Binder design against a DUF3806 domain

The binder in this study covered a mostly helical surface of a DUF3806 domain-containing protein from Cyanobacteriota. Nonpolar side chains lay among charged ones there, with a short polar loop alongside.

Target sequence: MTVANEQITDASSNSGLSNFRITVEGLLELLDLEEEDEYGILRPTEYAFRTAMKLIAEAYDSMGNSFPKCSIGTDDQGSIRLAWQNLNTDCRVRLFCPSNAEDTAYIYHQKNQEYKSEDLISASTLVHWLEWFNQV

Starting binder sequence: SLDELLKLLIKFVDLFNKGADKLFKQFGDDPEVKKEGKKLKKKQKKLDKKIKKVIKGEVSEDEKKEIKLDMLQYIRNALKYMKLVEDKIEAAAN

The 94-residue minibinder met this surface with its first and third helices. All structures and binding effects described here were computed rather than measured. Each round made one or two substitutions in the parent sequence, meaning the best design up to that point.

Round 1 tried L8V+R76K, and the modelled complex seemed more tightly bound. On the first helix, L8 had rested against target R50 and K54, whereas the shorter valine met K54 and M53, perhaps a better nonpolar fit. On the third helix, K76 lost the arginine's salt bridge to target D32. Neither substitution could be credited alone, and both entered the parent sequence.

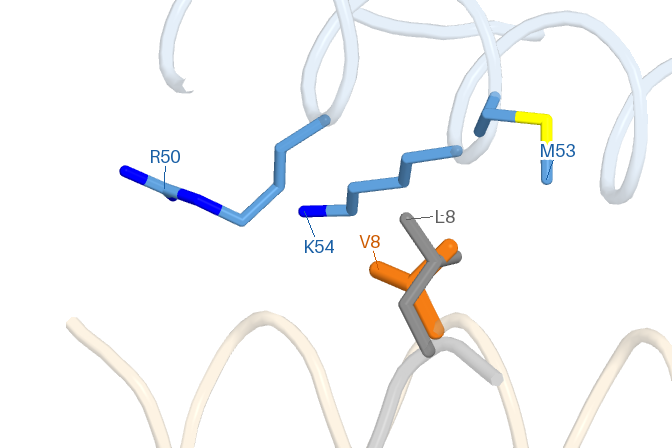
L8V beside target R50, M53 and K54, with the old side chain gray, the new one orange and target residues blue. In every panel, a dashed line is a polar contact in that particular model; some don't hold up in repeat predictions, and the text doesn't count them.

In round 2, the binder with Q26L was predicted to fall far short of the parent sequence. Q26 had hydrogen-bonded to N14 in the target's loop. Leucine, whose side chain cannot form such a bond, found no lasting partner, and binder K22 lost its own bond to N14.

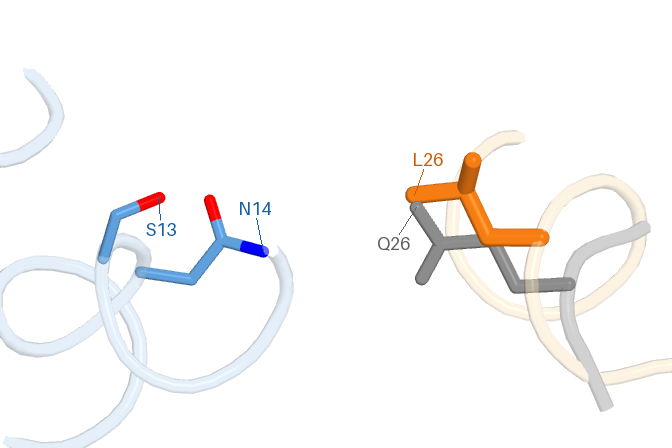
Q26L near target S13 and N14.

With L72V+E86Y in round 3, the binder was expected to grip the target much worse. L72 had only grazed target L28, but E86 had made a hydrogen bond to target S18 and a salt bridge to target R21. The variant could not be placed reliably, so blaming the lost glutamate was only an inference from the old contacts.

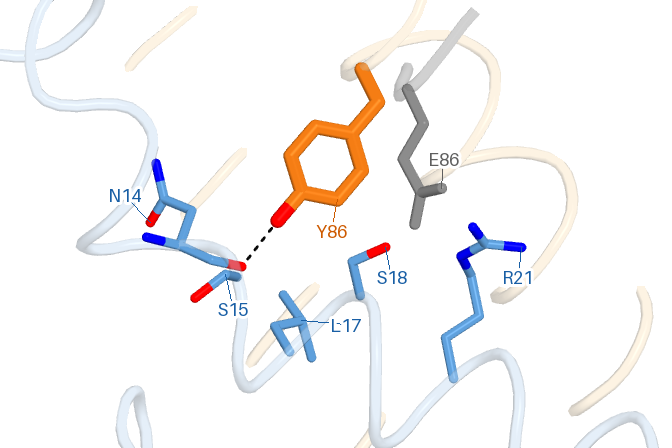
E86Y with target N14, S15, L17, S18 and R21.

Round 4 tested E86Q alone, and the computed complex looked far more loosely bound. Glutamine hydrogen-bonded to target R21 but gave up the salt bridge and the bond to target S18. Since it is nearly the size of glutamate, the result suggested that the negative charge mattered.

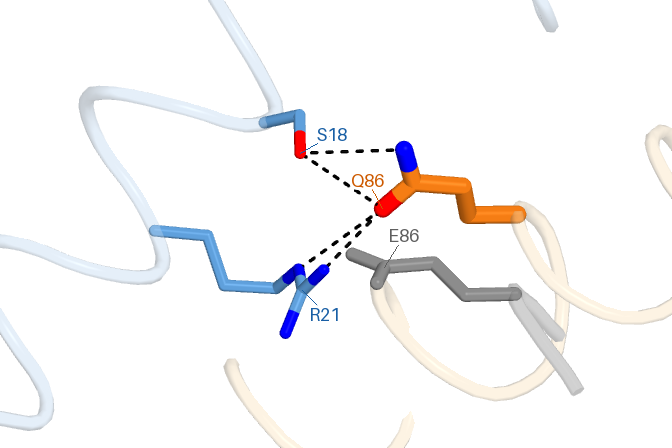
E86Q beside target S18 and R21.

The binder with K22Y, in round 5, was predicted to underperform the parent sequence by a wide margin. From the first helix, K22 had hydrogen-bonded to target N14 and the backbone of target S13. Tyrosine kept no consistent contact, and binder Q26 also let go of N14. As in round 2, the two loop-binding residues seemed to depend on each other.

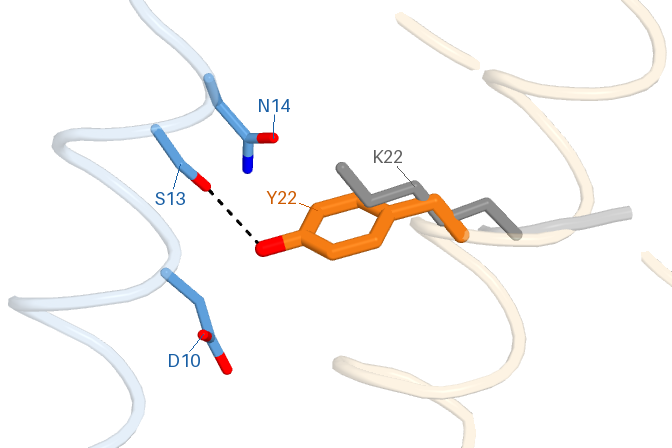
K22Y near target D10, S13 and N14.

With E4M+L72V in round 6, the modelled grip was much weaker. Methionine still lay against target R50 but lacked the charge for E4's salt bridge. V72, like the leucine before it, only brushed the target. Binder K11 also lost its salt bridge to target D61, and K22 its bond to target N14, leaving several possible causes.

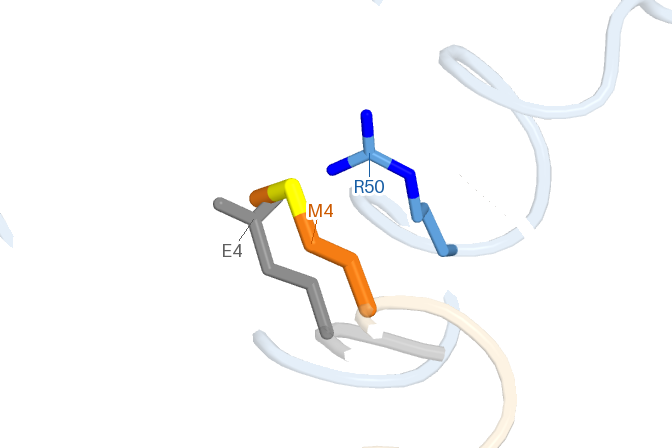
E4M beside target R50.

Round 7 introduced F12R, and the complex was predicted to be far more loosely bound. On the first helix, F12 had nestled among target F20, V24, M53 and A57. No dependable arrangement emerged for the variant, but burying a charge among those nonpolar residues would probably be costly.

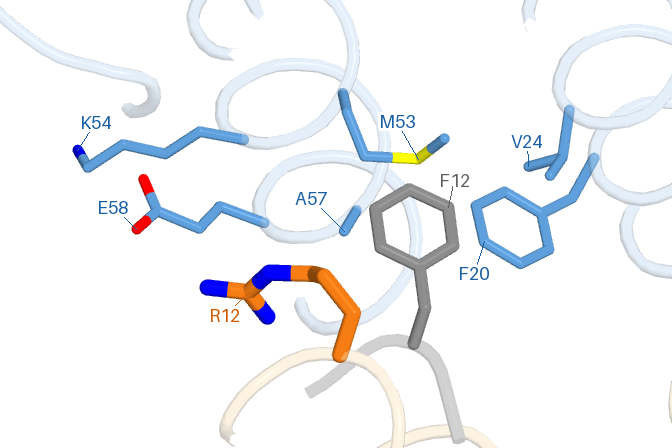
F12R with target F20, V24, M53, K54, A57 and E58.

In round 8, the binder with S1Y+E4W trailed the parent sequence badly in predicted binding. S1 had skimmed target E46 and R50, while tyrosine settled on nothing. Tryptophan lay against target R50 and K54 without E4's salt bridge. Either bulky newcomer could have been responsible.

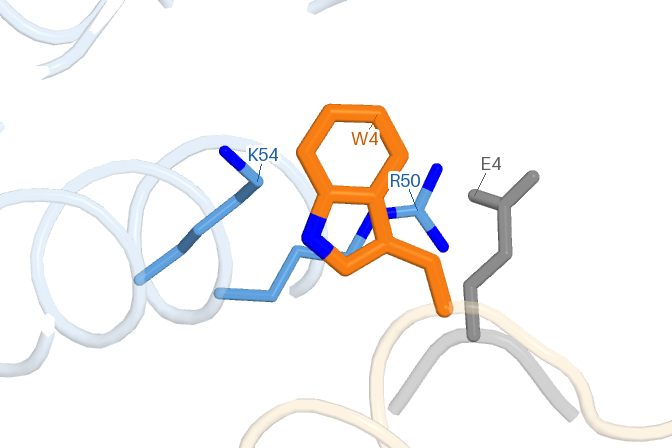
E4W beside target R50 and K54.

With L15I in round 9, the binder was expected to grip about as well as before. Isoleucine preserved leucine's contacts with target F20, A57 and Y60 and dropped the one with D61, so this patch apparently accepted either shape. The parent sequence kept L15.

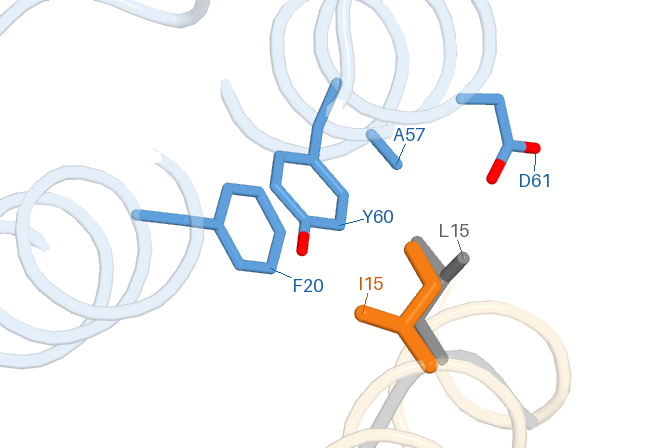
L15I among target F20, A57, Y60 and D61.

Round 10 tried S1G, and the modelled complex seemed just as tightly bound. At the tip of the binder chain, serine and glycine alike made only glancing contact with target E46 and R50, so there was probably little to lose. Glycine was not carried forward.

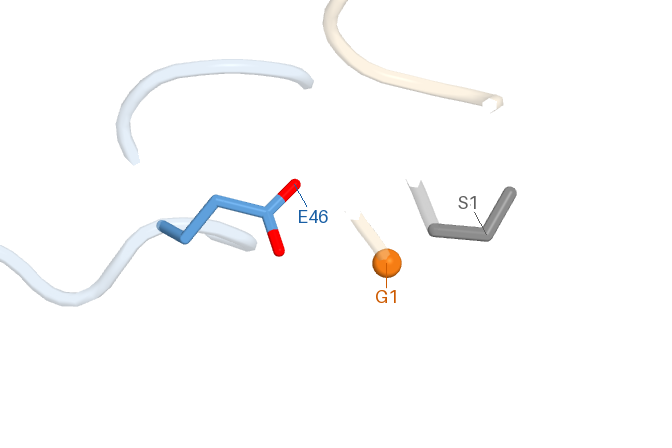
S1G near target E46.

The binder with L23F+K83N, in round 11, was predicted to underperform the parent sequence. Phenylalanine met target L17 as leucine had, and N83 replaced lysine's packing against target R21 with hydrogen bonds to R21 and E25. However, binder Q26 lost its bond to target N14, and binder L79 came away from target V24. Those losses may have outweighed the new bonds.

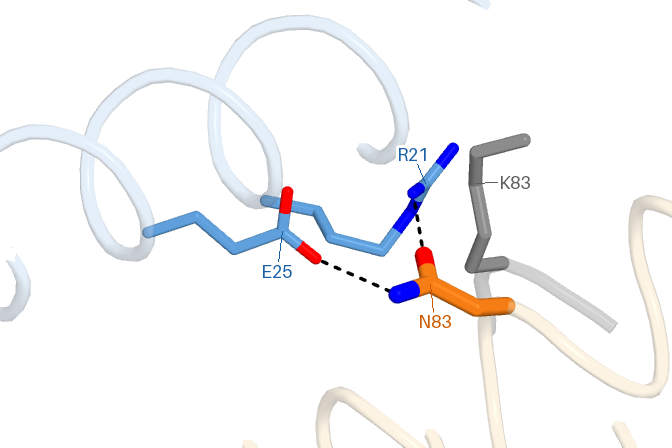
K83N beside target R21 and E25.

With E4Q+M82D in round 12, the computed grip was far worse. Q4 held target R50 through a hydrogen bond in place of the salt bridge. On the third helix, M82 had covered target L17 and R21, while aspartate paired with R21's charge and abandoned L17. This round alone could not apportion the blame.

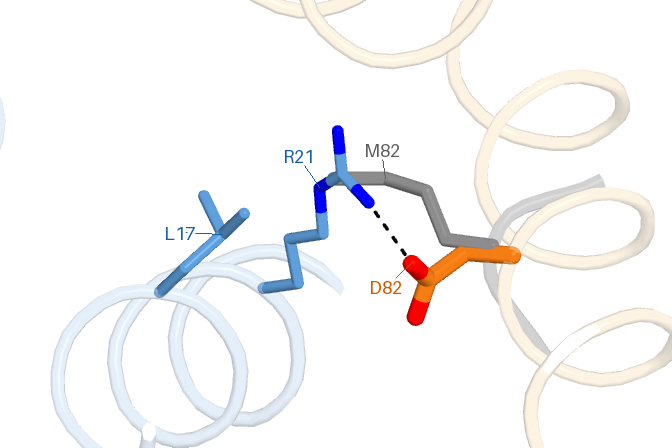
M82D beside target L17 and R21.

Round 13 combined L15I+L79D, and the predicted complex seemed more loosely bound. I15 made the same contacts as in round 9, where it had been harmless, which pointed to L79D. Leucine had spanned target R21, V24 and E25. Aspartate gained a salt bridge to R21 but lost V24 and brought its negative charge close to that of E25, apparently a poor trade.

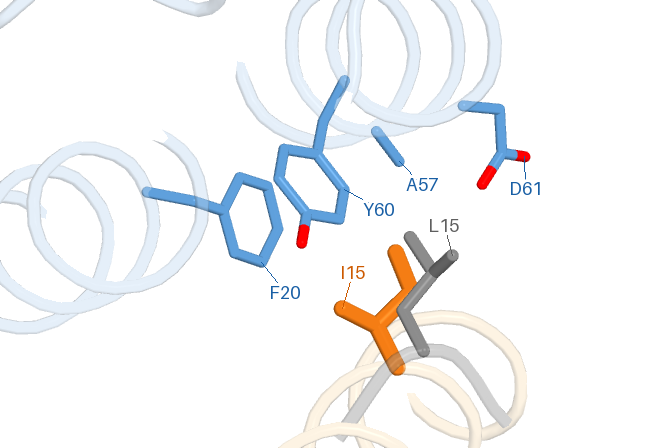
L15I with target F20, A57, Y60 and D61.

In round 14, the binder with I75M was predicted to outbind the parent sequence. From the third helix, I75 had scarcely reached target V24 and L28. Methionine settled against L28, probably helped by its length and flexibility, and binder L72 gained contact with target L31. I75M joined the parent sequence.

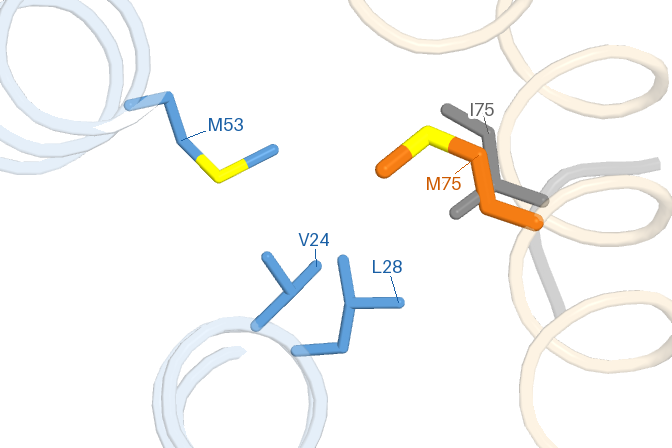
I75M near target V24, L28 and M53.

With F16L+K76R in round 15, the modelled binder gripped the target better. On the first helix, leucine kept phenylalanine's contact with target F20 but not V24. Arginine, the starting residue at binder position 76, formed a salt bridge to target D32, which lysine had hardly reached. That bridge was a plausible explanation, though neither substitution was tested alone. Both were kept.

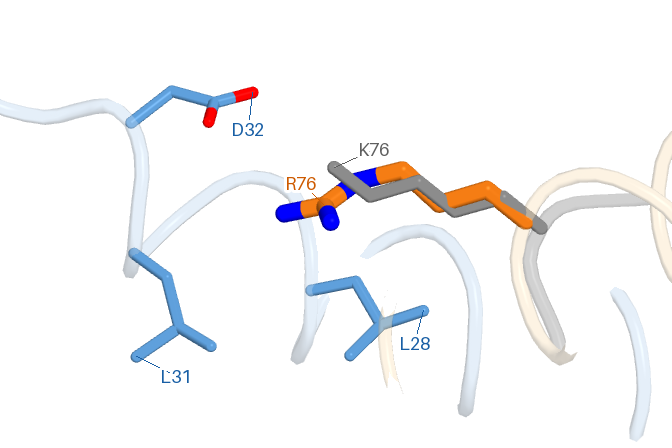
K76R beside target L28, L31 and D32.

Round 16 tested E4Q alone, and the computed complex seemed just as tightly bound, so E4 stayed. Glutamine still rested against target R50, with a hydrogen bond replacing the salt bridge. The charge thus appeared dispensable, making M82D the likelier cause of the drop in round 12, although the parent sequence had since changed.

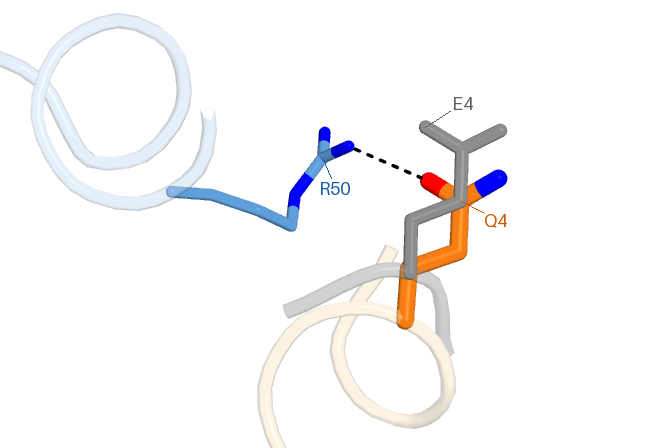
E4Q beside target R50.

The best design overall came from round 15. It differed from the start by L8V+F16L+I75M and was predicted to bind far better, with a confidently modelled interface.

Final binder sequence: SLDELLKVLIKFVDLLNKGADKLFKQFGDDPEVKKEGKKLKKKQKKLDKKIKKVIKGEVSEDEKKEIKLDMLQYMRNALKYMKLVEDKIEAAAN

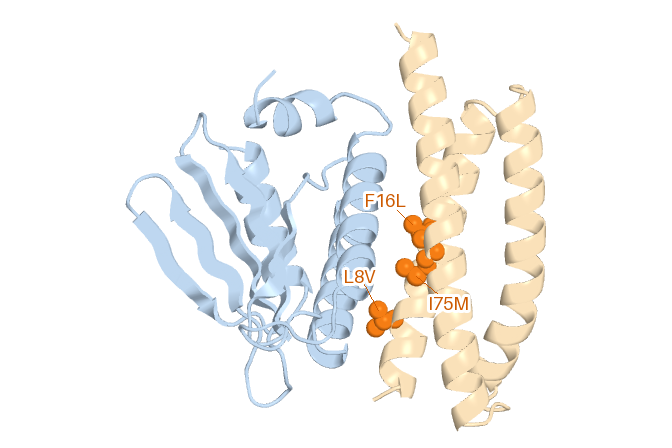
The whole final complex, with the target pale blue, the binder pale orange and side chains that differ from the start as orange spheres.

Against this target, the predictions favored a nonpolar core. Binder F12 sat among target F20, V24, M53 and A57, supported by V8, L16 and either leucine or isoleucine at position 15. On the binder's third helix, M75, L79 and M82 covered target L28, V24 and L17, respectively. Variants that put a charge at binder position 12, 79 or 82 all fared worse, even when a new salt bridge formed.

Around that core, the predictions favored specific polar partners: binder K22 and Q26 for the target's S13 and N14 loop, and glutamate at binder position 86 for target S18 and R21. The best design also paired binder R76 with target D32 and binder K11 with target D61. Binder position 4 accepted glutamate or glutamine against target R50, and position 1 accepted serine or glycine. The changes to avoid were adding charge to the nonpolar core, removing it from position 86, and replacing the loop's hydrogen-bonding partners with greasy or aromatic side chains.